User: What is the target, and where does the binder sit on it?

Target: MKYKQGDIVWINFPFTDGSQSKPRPALILSNTRVNDTGDYILVQITSKVRNDGLSLAISVNDYRLSPLLLTSYVRIHRIFTSNEALISSKISAVTDRFTQKVINQLILLLQ

Starting binder: MKIRASLVQLEDDGDPPVKNPEAQAIFQESRRKFERKARRKEARMSPGERVHLGYSLQFKIDGKAYALVFSVDIRKKR

Predicted starting complex, target first:
């Protein structure tokens, strides 16, 4: 596997109709059972502030590597799967504690 | 060899095309450098070898944040 749980990556979404894919930042949530297949389960990252209670801020102390340039948020409900071929590069990474926090919040949405 | 190259403005989640000429200039110069790096890598690869290269850079111009993102999957012919 090329990427691991807690990595923040640039990922290309091919799904915009007729247009070129555009890279967006995303957090890898899946563990090695998924990642070893070359597939990943990810959640969207955005710099935009929303007031719907579905954003989890990424604080400076949540990063294990250099923080993203803008204050950024995990959009907890914006979960998706993708293949490693759509991942351009690793940007950064978050702590295991933060990753687990996101997973726990996601589970609450699926109960 | 097909290089994927994108320039995005981070405040817009990358949706609109970037029109800033300074950002475009940085993007085009960085793209040329990445292409040269990819070609040098391919030249050193063994027949049948497969490699993924990726590079990204975040920067600000006049208070706006941008990123350039490059990648390529290289497969050396057997």
């Amino acid at each position: 596997m090329k990427y691991k749980q807690g990595d923040i990556v640039w990922i290309n979404f091919p799904f915009t109709d007729g247009s070129q894919s555009k890279p967006r930042p995303a957090l890898i949530l899946s563990n090695t059972r998924v990642n070893d297949t070359g597939d990943y389960i990810l959640v969207q990252i955005t710099s935009k502030v929303r007031n719907d209670g579905l954003s989890l801020a990424i604080s400076v102390n949540d990063y294990r590597l250099s923080p993203l340039l803008l204050t950024s948020y995990v959009r907890i409900h914006r979960i998706f799967t993708s293949n490693e071929a759509l991942i351009s590069s690793k940007i950064s990474a978050v702590t295991d504690r933060f990753t687990q926090k996101v997973i726990n919040q996601l589970i609450l949405l699926l109960q | 060899m097909k290089i994927r190259a994108s320039l995005v403005q981070l405040e817009d989640d990358g949706d609109p095309p970037v029109k800033n000429p300074e950002a475009q200039a940085i993007f085009q110069e960085s793209r040329r450098k990445f292409e040269r790096k990819a070609r040098r890598k391919e030249a050193r690869m063994s027949p049948g070898e497969r490699v993924h290269l990726g590079y990204s850079l975040q920067f600000k111009i006049d208070g706006k944040a941008y990123a350039l993102v490059f990648s390529v999957d290289i497969r050396k012919k057997r």

Model: The target is a PemK/MazF family toxin from a type II toxin-antitoxin system in Hymenobacteraceae. Its site combines nonpolar W10, P23, L69 and L70, polar N12, S47, S88 and S89, and positively charged K22, R24 and K48. The 78-residue minibinder meets it with three strands and a loop. All structures and binding outcomes here are computed predictions, not measurements.

User: Does a candidate with binder mutations V8P, L10R and G54A bind better than the starting design?

Model: No, it is predicted to bind far worse, with no reliable placement on the target. Originally, binder V8 rests on target P23, L10 on target W10 and L70, and G54 lies near target S88. Proline may disrupt the first strand, but no mutation is isolated. The start remains the current lead.

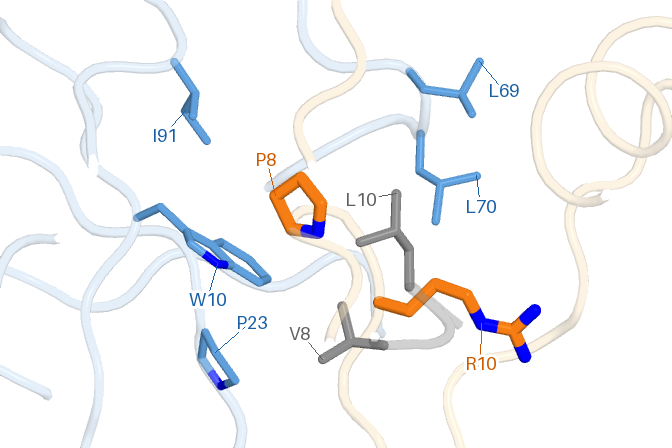
L10R and V8P near target W10, P23 and L70, with old side chains gray, new ones orange and target residues blue. These views use one predicted model apiece and draw its polar contacts as dashes; a bond that most other predictions lack is treated as absent in the text.

User: What is the effect of R4A with L53Y?

Model: Neutral, by prediction. Alanine gives up the first strand's contact between R4 and target N12, while binder position 53 stays peripheral. New backbone hydrogen bonds, including one from binder G54 to target S88, may offset the losses. Neither mutation is kept.

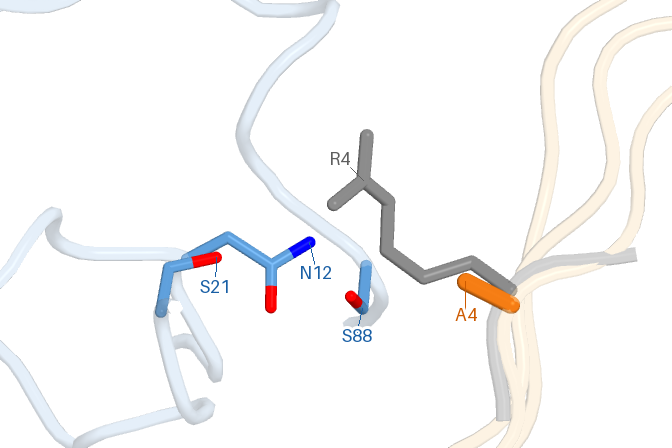
R4A beside target N12, S21 and S88.

User: What is the verdict on P17L, A65L and V69K?

Model: Unfavorable: much weaker predicted binding, and no dependable pose. In the lead's third strand, A65 fits against target L69 and L70, and V69 against target W10 and P23; P17 has no lasting contact. Added bulk or a buried charge could spoil that nonpolar fit.

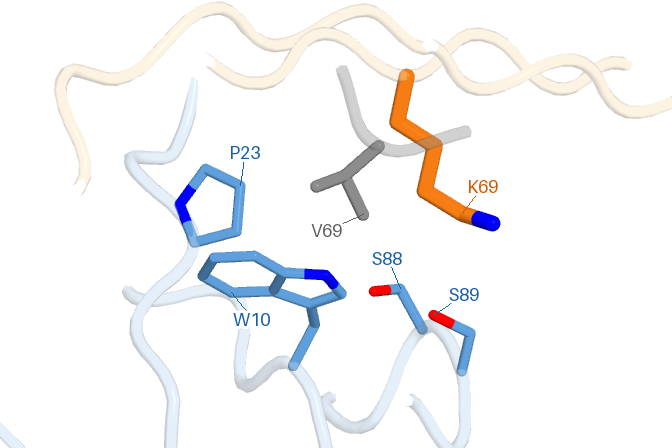
V69K with target W10, P23, S88 and S89.

User: Is it true that L10R, D12P and L53F weaken binding?

Model: No, predicted binding is comparable. In the binder's loop, R10 keeps target L70 but loses target W10, and the backbone hydrogen bond to target S47 passes to binder E11. P12 and F53 only graze the target. L10R is tolerable here, which points toward V8P or G54A in the first candidate. The lead stands.

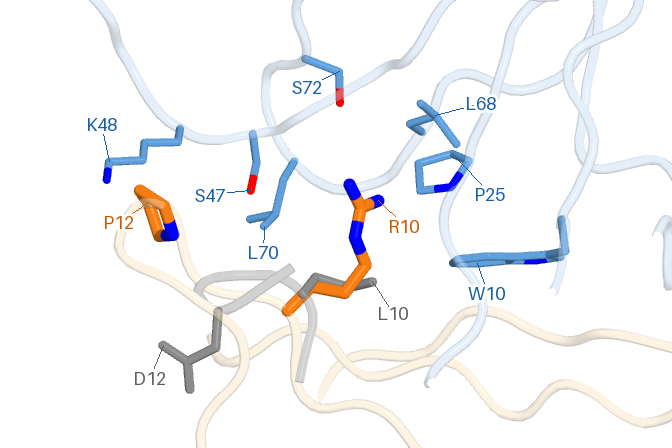
L10R and D12P near target W10, S47, K48 and L70.

User: Do E11D, H52N and F70Q make a better binder?

Model: No, a poorer one in the prediction. The shorter D11 draws back from target L70. On the second strand, N52 loses histidine's contact with target K2 and its hydrogen bond to the target's S88 backbone. Binder position 70 stays marginal, but neighboring S71 loses its bond to S88. A looser hold around that serine may contribute.

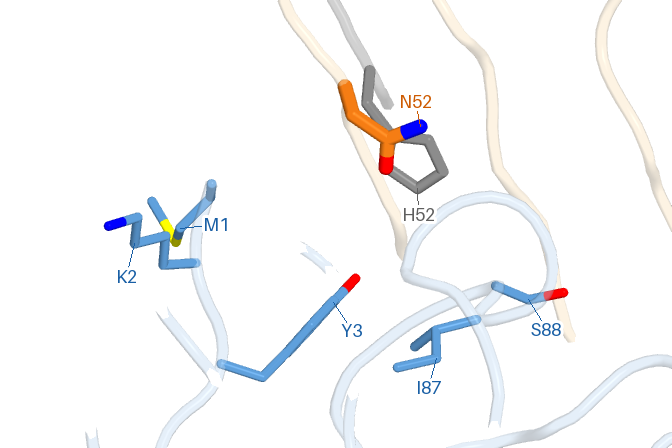
H52N beside target K2, I87 and S88.

User: How do S6F and D13E affect binding?

Model: The predicted effect is neutral. Binder F6 reaches target K22 as well as P23, and E13 adds a salt bridge to target K48. Meanwhile binder V8 leaves P23, and L10 loses its bond to target S47. Gains and losses seem to cancel, and neither mutation is kept.

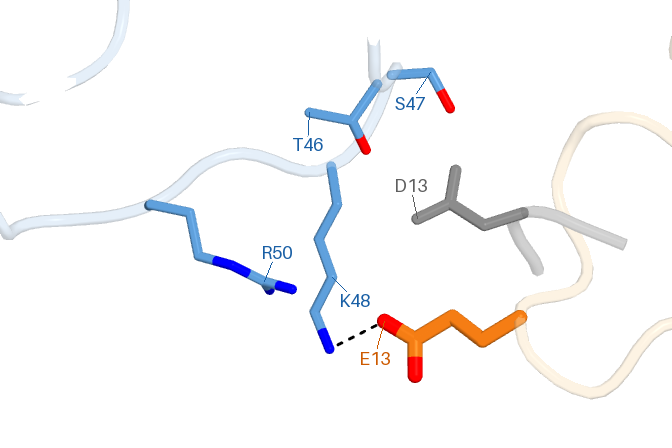
D13E near target T46, S47, K48 and R50.

User: What is the verdict on Y55W, K60N and F70R?

Model: Unfavorable: weaker modelled binding. Binder K60 lies along target L69, which the shorter asparagine hardly reaches. Positions 55 and 70 only brush the target before and after, though binder S71 again loses its bond to target S88. Lost cover over L69 is one plausible cause.

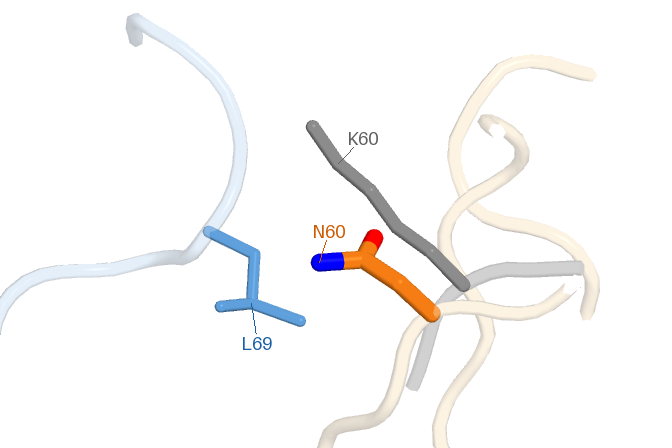
K60N beside target L69.

User: Do D13W and V69W bind more poorly than the current lead?

Model: Yes, far more poorly by prediction, with no convincing complex. The lead has D13 against target K48 and V69 against target W10 and P23. Tryptophan may be too large in either place; both candidates that replace binder V69 fare badly, though neither changes it alone.

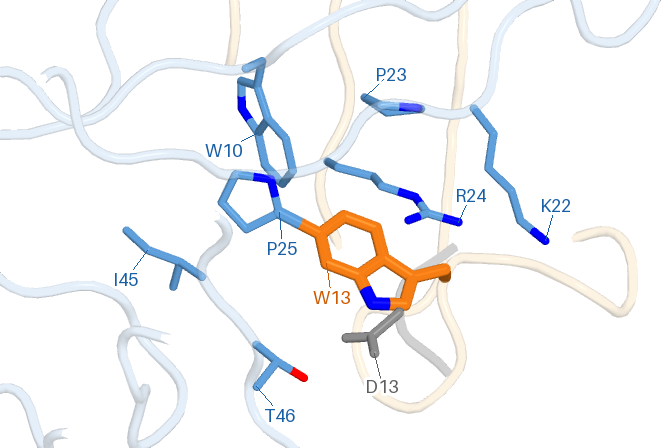
D13W near target K22, R24 and T46.

User: Is the candidate with L10Q, P16S and K60M a better binder?

Model: No, the two are predicted to be on par. Binder Q10 only skims target W10 and L70, and S16 loses a faint touch on target K22. M60 preserves the contact with target L69, suggesting that length matters more than charge there. The lead is unchanged.

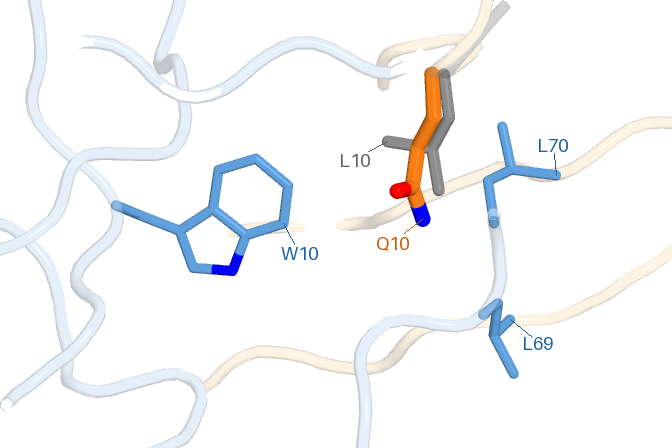
L10Q near target W10, L69 and L70.

User: What is the effect of G54H with F59Y?

Model: Strongly negative in the prediction, which finds no trustworthy pose. Both second-strand residues have only glancing contacts in the lead, G54 with target S88 and S89, and F59 with target L69. Those contacts explain little, but G54A also appears in a candidate that loses its pose, so a side chain may not fit there.

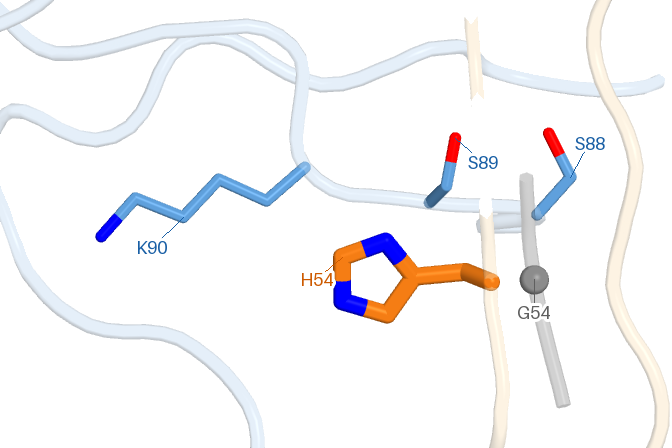
G54H beside target S88, S89 and K90.

User: What is the verdict on E11D, G14S and K60R?

Model: Indifferent: no real change in predicted binding. Binder D11 retreats from target L70, and S14 loses the backbone bond to target K22, although binder D15 now leans on that lysine. R60 maintains the contact with target L69. E11D thus seems less likely to explain the earlier decline with H52N and F70Q. Nothing is carried forward.

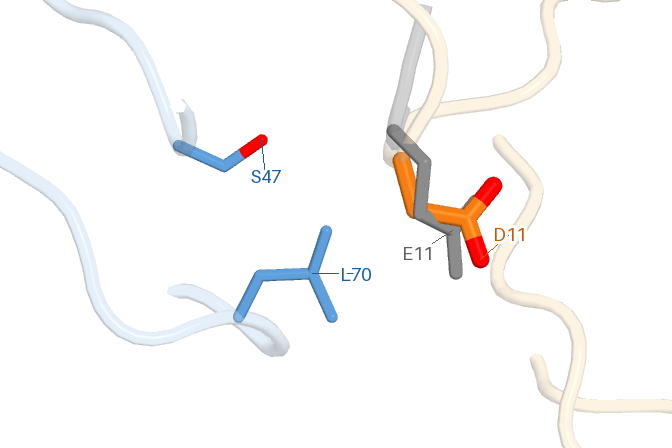
E11D near target S47 and L70.

User: Is it true that D13E, S56N and K60R weaken binding?

Model: No, predicted binding is far stronger, and this candidate becomes the current lead. Binder E13 trades contact with target K48 for hydrogen bonds to target T46 and the S47 backbone. N56 stays against target W10 but now bonds to target S89 and the K90 backbone instead. R60 bonds to the target's L69 backbone, while binder S71 loses its bond to target S88.

D13E and K60R each appeared in neutral candidates, so S56N, whose amide reaches further than serine's hydroxyl, is a tempting explanation. The gain could equally require the combination.

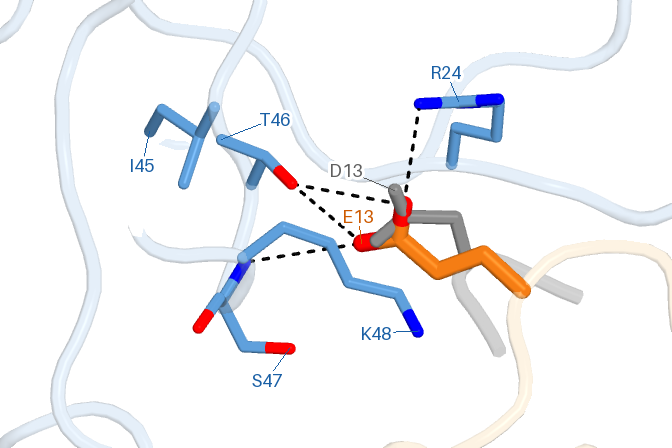
D13E with target R24, T46, S47 and K48.

User: Do E11A, Q58A and F59M improve on that lead?

Model: No, predicted binding is much poorer, and the placement becomes uncertain. Binder Q58 lies against target L68 and L69 and bonds to the L69 backbone, E11 covers target L70, and F59 is peripheral. The alanines probably strip too much from this leucine-rich loop, though F59M could also disturb the binder's fold.

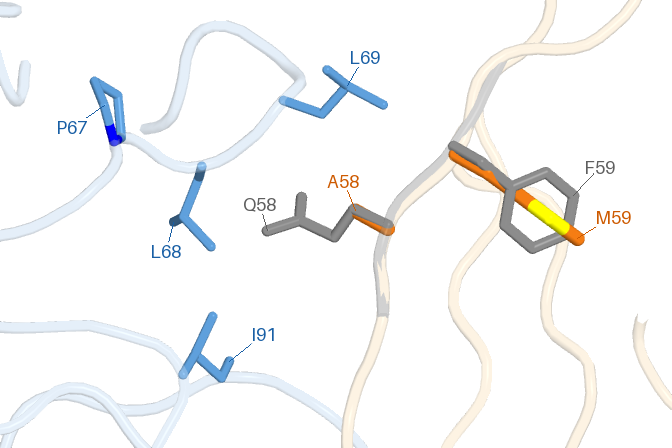
Q58A and F59M, overlaid on the lead's pose, near target P67, L68 and L69.

User: What is the effect of L10I with E13R?

Model: Strongly negative, as modelled. Binder I10 keeps target L70 but loses W10. R13 gives up the bonds to target T46 and S47 and brings a positive charge close to target R24. Since other replacements at position 10 were tolerated, the charge reversal is the likelier cause.

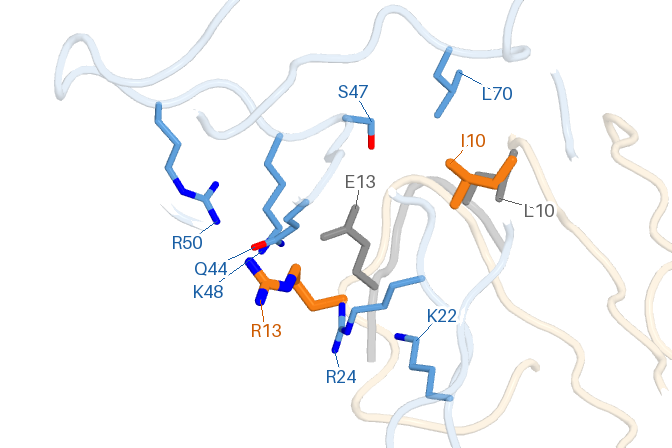
E13R and L10I near target R24, S47, K48 and L70.

User: What is the verdict on R4A, E13A and Y55A?

Model: Unfavorable: weaker predicted binding. Binder A4 loses the contact R4 makes with target Q20 in this lead, and position 55 still only grazes target S89. A13 cannot reproduce glutamate's bonds to target T46 and S47. R4A was tolerated earlier, so suspicion falls on E13A, although Y55A is not excluded.

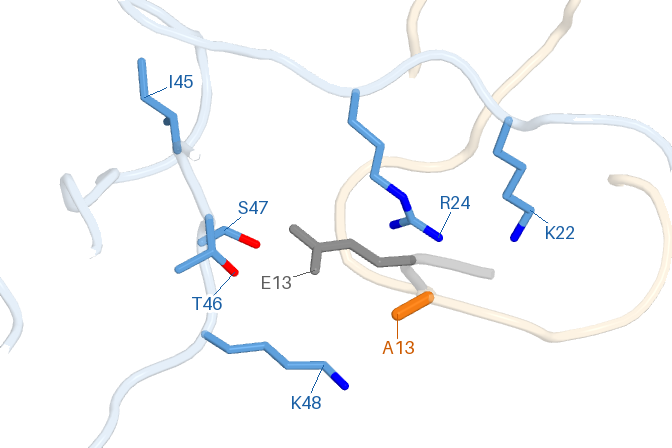
E13A near target R24, T46, S47 and K48.

User: Do Q9D and S71D bind more poorly than the current lead?

Model: No, the candidate is predicted to bind more strongly and becomes the lead. Binder position 9 has no persistent contact either way. On the third strand, S71 merely rests against target S88, whereas D71 also hydrogen bonds to it and to target N12. Binder R4 returns to N12, and R60 loses its backbone bond to target L69. The carboxylate bridging polar target residues probably helps, though it is not tested alone.

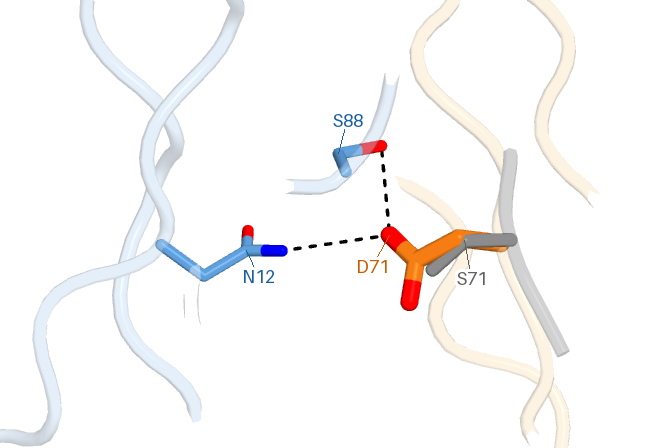
S71D with target N12 and S88.

User: Do K19E and R31L make a better binder?

Model: No, they leave predicted binding about level, and are not kept. Neither binder position, 19 in the loop or 31 in the helix, holds a contact before or after. Elsewhere, backbone bonds appear to target K22 and S88, while binder Q58 slips off target L68.

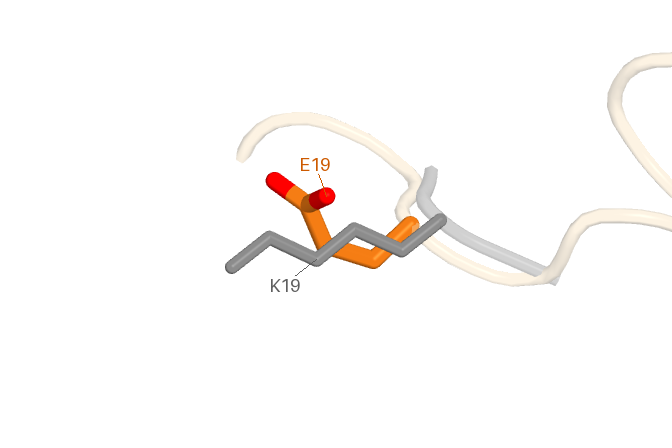
K19E, with no target residue close enough to be drawn.

User: Which design comes out best overall?

Model: The one carrying Q9D, D13E, S56N, K60R and S71D. It has a confidently modelled interface and far better predicted binding than the start.

Final binder: MKIRASLVDLEDEGDPPVKNPEAQAIFQESRRKFERKARRKEARMSPGERVHLGYNLQFRIDGKAYALVFDVDIRKKR

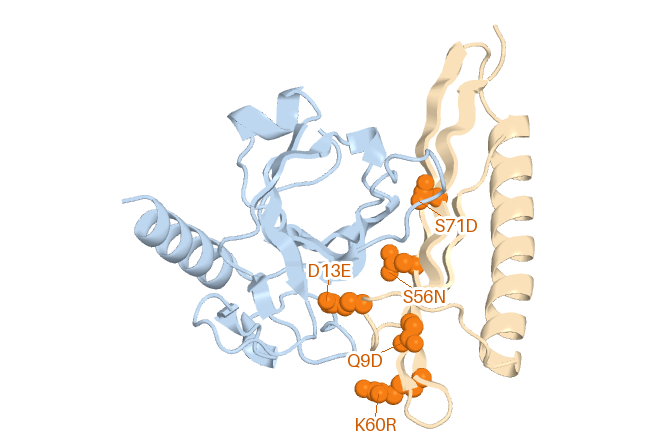
The whole final complex, target pale blue and binder pale orange, with side chains that differ from the start as orange spheres.

User: What does this target want from a binder?

Model: The predictions favor a compact nonpolar center bordered by hydrogen bonds. Binder V8, A65, A67 and V69 cover target P23, W10, L69 and L70, helped by L10, which tolerates some substitution. Along the target's leucine-rich loop, they favor Q58 and a long side chain at binder position 60.

The favored polar set is glutamate at binder position 13 for target T46 and S47, asparagine at 56 for target S89 and K90, and aspartate at 71 for target N12 and S88. Binder H52 also bonds to S88, and D15 pairs with target K22.

Because mutations came in groups, the warnings are inferences. The predictions argue against a positive charge at binder position 13 near target R24, bulk or charge at 69, replacing G54, proline in the first strand, and shortening the side chains at 13, 52, 58 or 60.